The target is an addiction module toxin of the RelE/StbE family, from an unclassified Parcubacteria group organism.

Target sequence: MASVKWSEDALKDLGRIDFVIAERIAAKVTWLEENFADIVPEKLHRDLSGLYKLRVGDYRVEYSVRGDFIIIEAVGHRRDIYRS

Starting nanobody, numbered sequentially along the chain: QVQLQESGGGLVQAGDSLRLSCAASGRTDGPYVMGWFRQAPGKEREFVAASYFRARYADSVKGRFTISRNNAKNTVYLQMNSLKPEDTAVYYCVAGLLVGIRDPRDPSEYDYWGQGTQVTVSS

Predicted structure:
């Protein structure tokens, strides 16, 4: 069963987001953890940096997969100019 | 290092109300769930309430206690109405990293605990 780990950078990102929205993001990441075994690995889409994406409303969660771990690398708003 | 400062405890009579406050300060590595546990003499620590998605309550306090949170002040409040002698305990403010909490009722999931504030309800 896959286990989620949050990087220091992702936690800092999450701390800058409104708390109610941060709760929704955390809930969706928990959903990803619980349902990861049902996702067909060859269907996962990675960007040029080798990261997978999970969308939560106007936010996105970038993660990597390493063995049985899902590493949350960053969280950002789609219109964040530092992230576009 | 999160530091928790509780206030608002005291001695009251059955049927009275009290409001507990807890302010969090210090460095944070992400958003924190905040809540309250209590411990009566000779008993284990007992979950009271937590601000985790929706307010969560122990069955023994539902309808009488209300938890609320001011995120701008990093402060959580516990409004305790219709107090009973059974509510007599030391009340502890708690905080745990949002992403690390799976069961807000489990005291082991909270990294930070206040010193506690005494609430005594006399007959």
């Amino acid at each position: 069963m896959a286990s989620v780990k949050w990087s220091e950078d992702a936690l800092k990102d999450l701390g800058r987001i409104d708390f109610v929205i941060a709760e929704r993001i955390a809930a969706k990441v928990t959903w990803l953890e619980e349902n990861f075994a049902d996702i067909v690995p060859e269907k996962l889409h990675r960007d040029l940096s080798g990261l997978y994406k999970l969308r939560v409303g106007d936010y996105r969660v970038e993660y990597s997969v390493r063995g049985d771990f899902i590493i949350i690398e960053a969280v950002g708003h789609r219109r964040d100019i530092y992230r576009s | 290092q999160v530091q928790l400062q509780e206030s608002g405890g005291g001695l009251v009579q059955a049927g009275d109300s009290l409001r507990l406050s807890c302010a969090a300060s210090g460095r944070t590595d992400g958003p924190y769930v905040m809540g309250w546990f209590r411990q009566a003499p000779g008993k284990e620590r007992e979950f009271v309430a937590a601000s985790y998605f929706r307010a969560r309550y122990a069955d023994s306090v539902k309808g009488r206690f209300t938890i609320s949170r001011n995120n701008a002040k990093n402060t959580v409040y516990l409004q305790m109405n219709s107090l009973k002698p059974e509510d007599t305990a030391v009340y502890y403010c708690v905080a745990g990293l949002l992403v690390g909490i799976r069961d807000p009722r489990d005291p082991s999931e909270y990294d930070y605990w206040g010193q506690g504030t005494q609430v005594t309800v006399s007959s």

All structures and binding outcomes here were computed rather than measured.

The first design changed the binder by Asp29Arg and Leu98Phe. The predicted outcome was a large decline in binding against the template, the best design so far, which here was the starting nanobody. In CDR3, Leu98 had rested on the target's Ala22, Glu23 and Ala26, while Asp29 in CDR1 had only grazed its Leu11 and Lys12. The variant could not be placed reliably. An aromatic ring may have fitted poorly over the alanines, or arginine may have been repelled by Lys12.

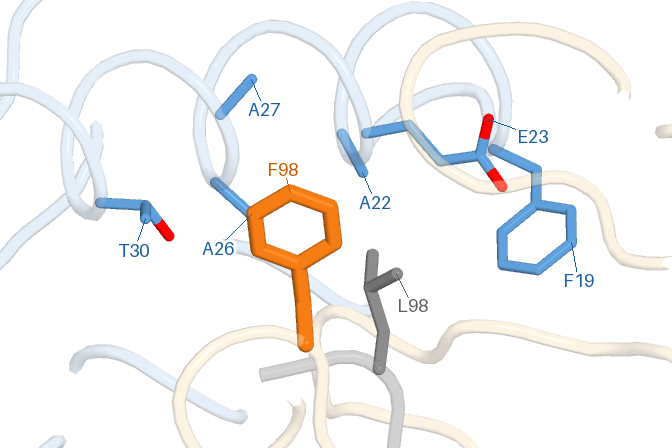
Leu98Phe is shown near Ala22, Glu23 and Ala26, with the old side chain gray, the new one orange and target residues blue. In every panel, a dashed line is a polar contact in that particular model; the discussion ignores those that don't recur across predictions.

Under Leu98Asp and Arg102Val, predicted affinity fell steeply. No dependable binding position emerged. The edits put a negative charge on a largely nonpolar patch beside the target's Glu23 and removed the salt bridge from Arg102, also in CDR3, to its Glu33. Either could have been costly.

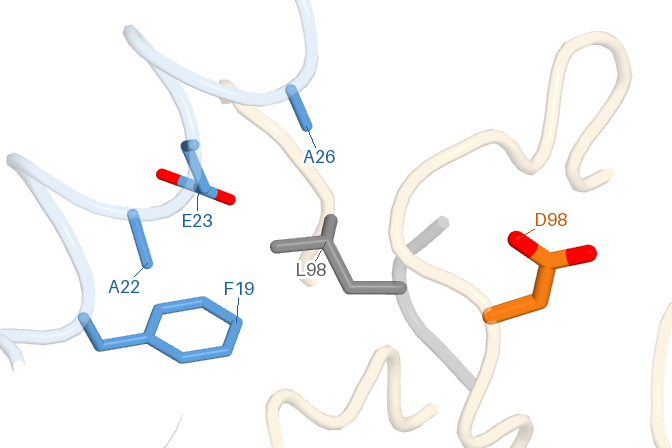
Leu98Asp is laid onto the template's pose, near the target's Ala22, Glu23 and Ala26.

The Leu97Val design was compared with the template, and its predicted binding was worse. Leu97 in CDR3 had leaned on the target's Leu11, and with valine the pose became uncertain. The shorter side chain may have failed to reach that hydrophobic partner.

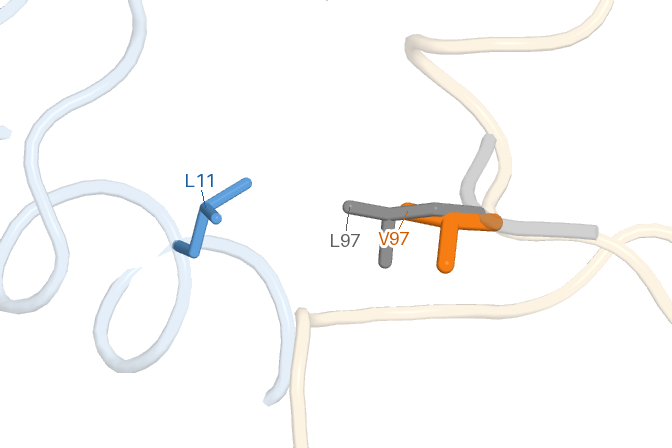
Leu97Val is shown with the target's Leu11.

Predicted affinity after Phe53Tyr and Arg102Tyr stood far below the template's. Phe53 in CDR2 had lain against the target's Glu23 and Ala27, with a backbone hydrogen bond to Glu23. Tyrosine added a hydroxyl there, and at position 102 it could not supply the charge that had paired with Glu33. The complex was too uncertain to show which mattered.

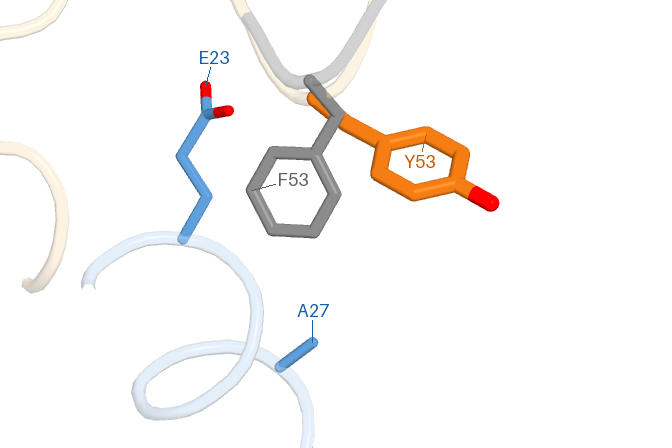
Phe53Tyr is laid onto the template's pose, beside the target's Glu23 and Ala27.

With Asp29Tyr and Leu98Thr, the design was predicted to underperform the template by a wide margin. It found no convincing position on the target. Threonine offered less nonpolar surface to the target's Ala22 and Ala26, while tyrosine added bulk and removed a negative charge near its Lys12.

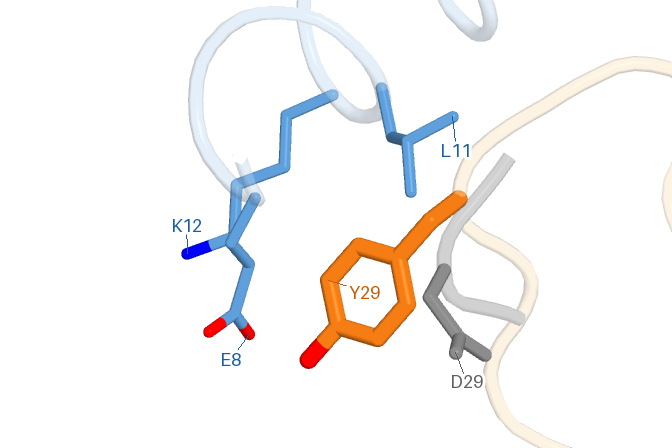
Asp29Tyr is shown near the target's Glu8, Leu11 and Lys12.

Set against the template, Tyr32Phe with Leu98Glu came out far worse in predicted binding. Tyr32 in CDR1 had only brushed the target's Phe19, so a glutamate facing its Glu23 seemed the likelier problem. With paired edits and no reliable structure, that remained an inference.

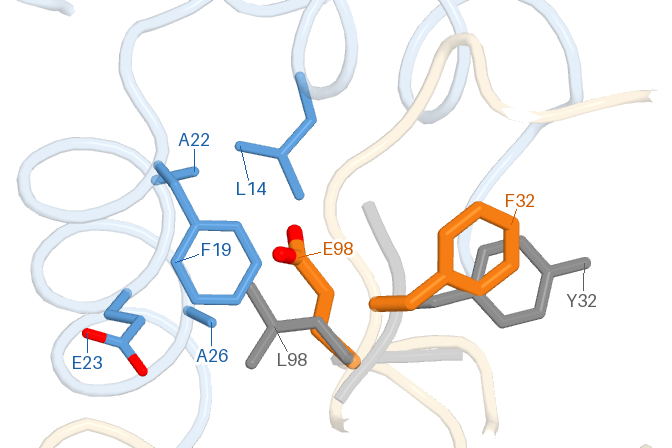
Leu98Glu and Tyr32Phe are laid onto the template's pose, near the target's Phe19, Ala22, Glu23 and Ala26.

The next change to the binder was Tyr32Trp with Phe53Gln. The predicted outcome was an improvement, and this design became the template. Trp32 skimmed the target's Phe19 just as tyrosine had. Gln53 kept the backbone hydrogen bond to its Glu23 but gave up the ring's packing on Glu23 and Ala27. A flexible polar side chain may have suited that acidic neighbor, though the contacts alone did not explain the gain.

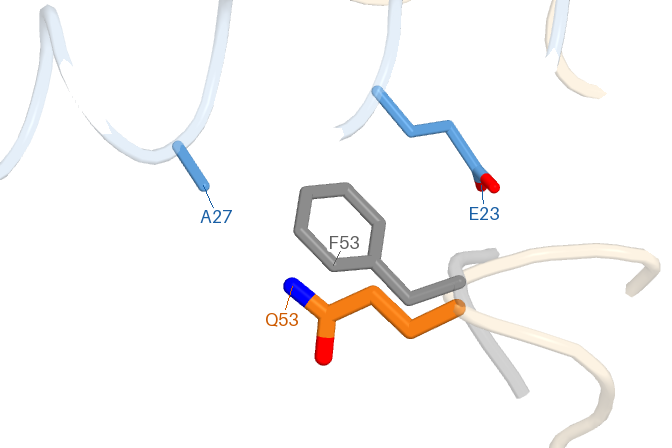
Phe53Gln is shown with the target's Glu23 and Ala27.

Under Trp32Tyr and Tyr52Phe, predicted affinity moved upward, and both edits were carried into the template. Position 32, back to its starting residue, still only grazed the target's Phe19. Phe52 in CDR2, like the tyrosine before it, made marginal contact with Glu23. These contacts offered no explanation, but the result showed that the progress did not depend on tryptophan.

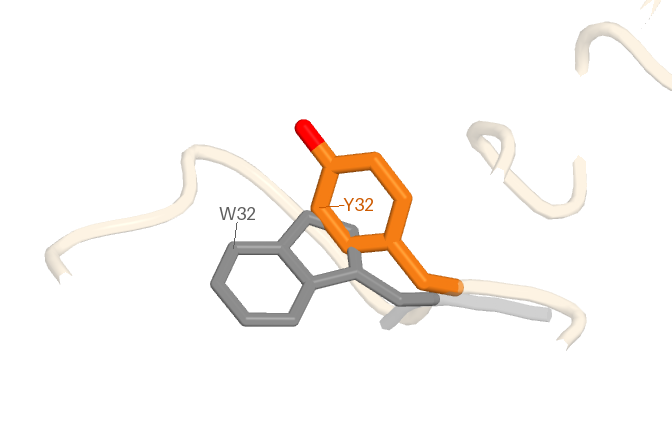
Trp32Tyr is shown with no target residue close enough to be drawn.

The design carrying Pro31Val and Leu98Ile was compared with the template and judged far worse in predicted binding. Pro31 in CDR1 had sat against the target's Leu14, Gly15 and Phe19, whereas valine lost Gly15 and picked up Ala22. Ile98 kept the target's Glu23 and Ala26 but lost Ala22. Both replacements were hydrophobic, which suggested that shape mattered at one or both sites.

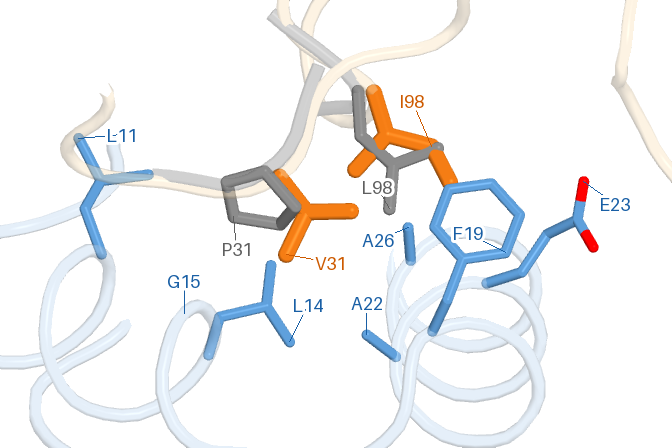
Pro31Val and Leu98Ile are shown among the target's Leu14, Gly15, Phe19, Ala22, Glu23 and Ala26.

Predicted affinity after Pro31Met and Tyr32Val stood far below that of the template. The binding position was left unresolved. Methionine replaced a compact, rigid ring with a long, flexible chain at the target's Leu14, Gly15 and Phe19. Valine removed an aromatic residue that made little target contact but might have supported the loop.

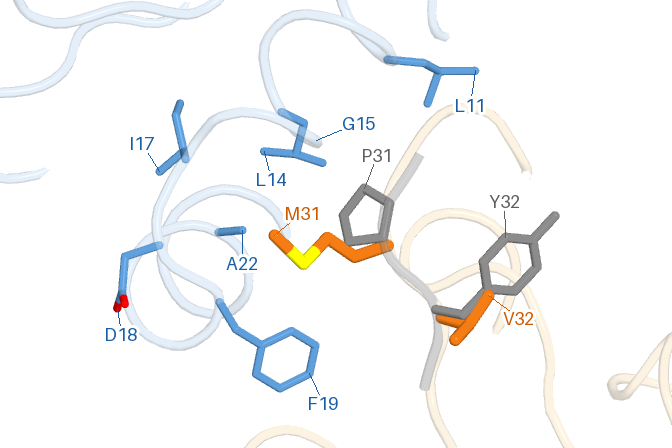
Pro31Met and Tyr32Val are shown near the target's Leu14, Gly15 and Phe19.

With Ser51Glu and Arg102Asn, the design was predicted to fall far short of the template. No trustworthy complex was obtained. Arg102 had lain along the target's Thr30 and formed a salt bridge with its Glu33, which the short, neutral asparagine could not reproduce. Ser51 in CDR2 had been at the fringe of the target's Phe19 and Glu23, where a glutamate risked repulsion.

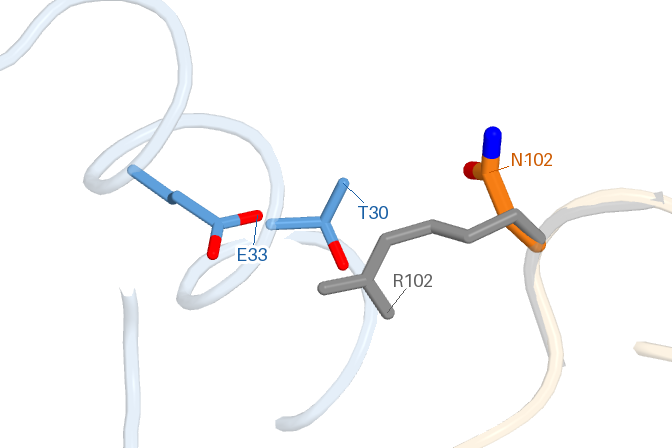
Arg102Asn is laid onto the template's pose, near the target's Thr30 and Glu33.

Set against the template, Pro31Ala came out far worse in predicted binding. This edit alone left the binder without a well-defined pose. Alanine offered less surface to the target's Leu14, Gly15 and Phe19 and freed the backbone. Together with the valine and methionine designs, it suggested that proline's ring provided both a close fit and a stable loop shape.

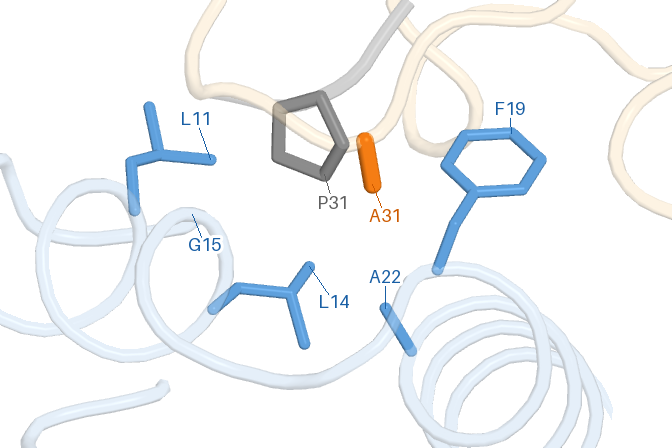
Pro31Ala is laid onto the template's pose, near the target's Leu14, Gly15 and Phe19.

The binder was next changed by Ser51Glu and Leu98Trp. The predicted outcome was a large decline. Tryptophan may have been too bulky for leucine's place on the target's Ala22, Glu23 and Ala26, but the pose was too doubtful to confirm it. Ser51Glu had also been part of an earlier steep loss and could have contributed to both.

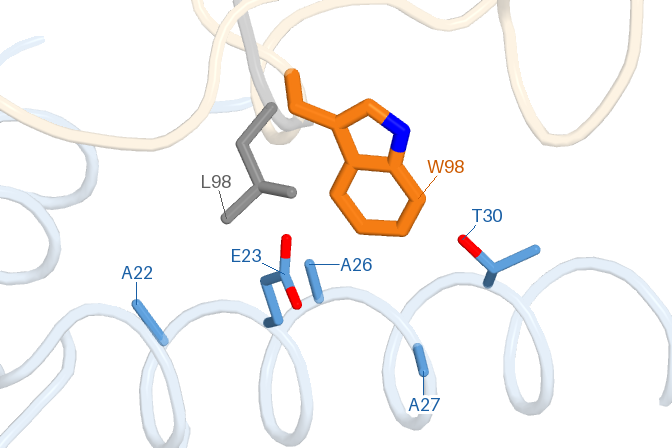
Leu98Trp is shown near the target's Ala22, Glu23, Ala26 and Thr30.

Under Val99Tyr and Gly100Leu, predicted affinity dropped sharply. Val99 in CDR3 had nestled against the target's Trp6 and Leu11, while Gly100 had no consistent target contact. The variant had no clear placement. Tyrosine may have overfilled that hydrophobic spot, or the loop may have needed glycine's backbone freedom.

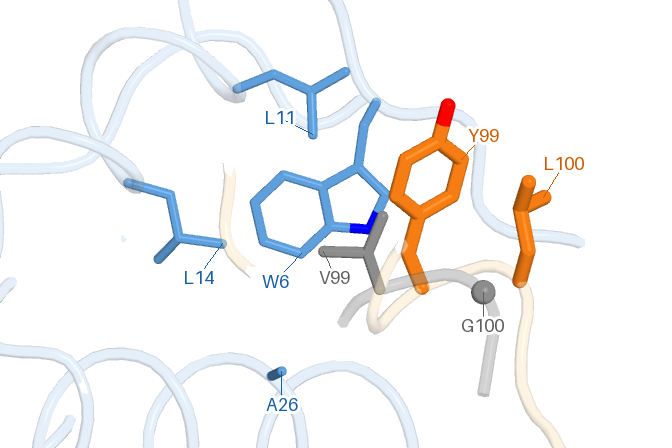
Val99Tyr and Gly100Leu are laid onto the template's pose, near the target's Trp6 and Leu11.

The Gly30Val design was compared with the template and judged better in predicted binding, so it became the new template. Gly30 in CDR1 had scarcely reached the target's Leu11, whereas valine packed against both Leu11 and Lys12. Nearby, the binder's Arg27 gained a salt bridge to the target's Glu8, and Asp29 settled against Lys12. The added nonpolar side chain probably filled a gap and helped seat the loop on the helix.

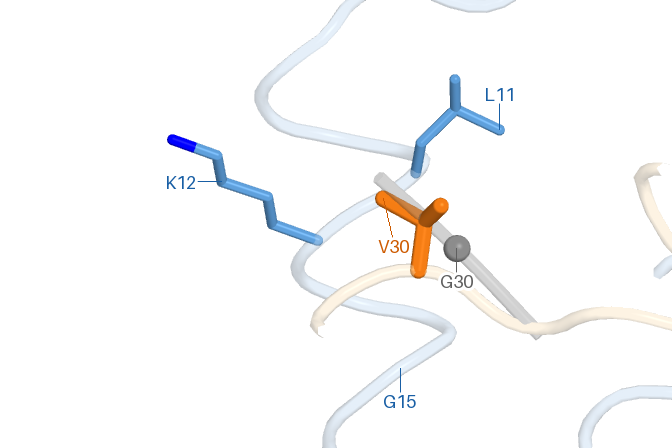
Gly30Val is shown with the target's Leu11, Lys12 and Gly15.

Predicted affinity after Asp29Gln and Gln53Phe stood far below the template's. Gln29 still lay against the target's Lys12. Phe53 kept the backbone hydrogen bond to its Glu23 and added packing on that residue, so the contacts did not account for the loss. Removing a negative charge beside Lys12 may have hurt, as may restoring the ring at position 53.

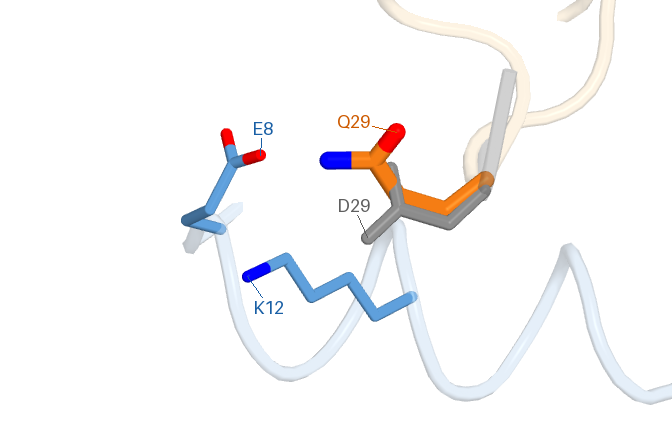
Asp29Gln is shown near the target's Glu8 and Lys12.

The best design overall was the one that introduced Gly30Val, and it also carried Tyr52Phe and Phe53Gln. It was predicted to bind far better than the starting nanobody, with a confidently modelled interface.

Final sequence: QVQLQESGGGLVQAGDSLRLSCAASGRTDVPYVMGWFRQAPGKEREFVAASFQRARYADSVKGRFTISRNNAKNTVYLQMNSLKPEDTAVYYCVAGLLVGIRDPRDPSEYDYWGQGTQVTVSS

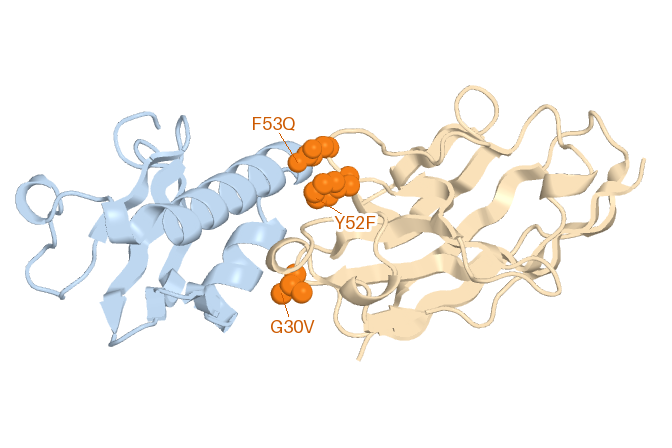
The final complex is shown with the target pale blue, the binder pale orange and the side chains that differ from the start as orange spheres.

The predictions favored a binder that covered the target's helical surface with compact nonpolar side chains. In CDR1, that meant Val30 on the target's Leu11 and Lys12, and Pro31 on Leu14, Gly15 and Phe19. In CDR3, it meant Leu98 on Phe19, Ala22, Glu23 and Ala26, and Val99 on Trp6 and Leu11, with leucine preferred to valine at position 97. Around this core, the binder's Arg27 and Arg102 paired with the target's Glu8 and Glu33, Asp29 lay against Lys12, and framework Arg69 rested on Phe19. In CDR2, the favored combination was Phe52 with a polar Gln53, whose hydrogen bond to the target's Glu23 involved the backbone.

The clearest things to avoid, according to the predictions, were replacing Pro31 and shortening Leu97, since each cost binding in a design with a single edit. Designs also fared badly when they replaced Leu98, Arg102 or Asp29, put acidic side chains near the target's Glu23, or enlarged positions 99 and 100, although those edits always came in pairs and their separate effects remained uncertain.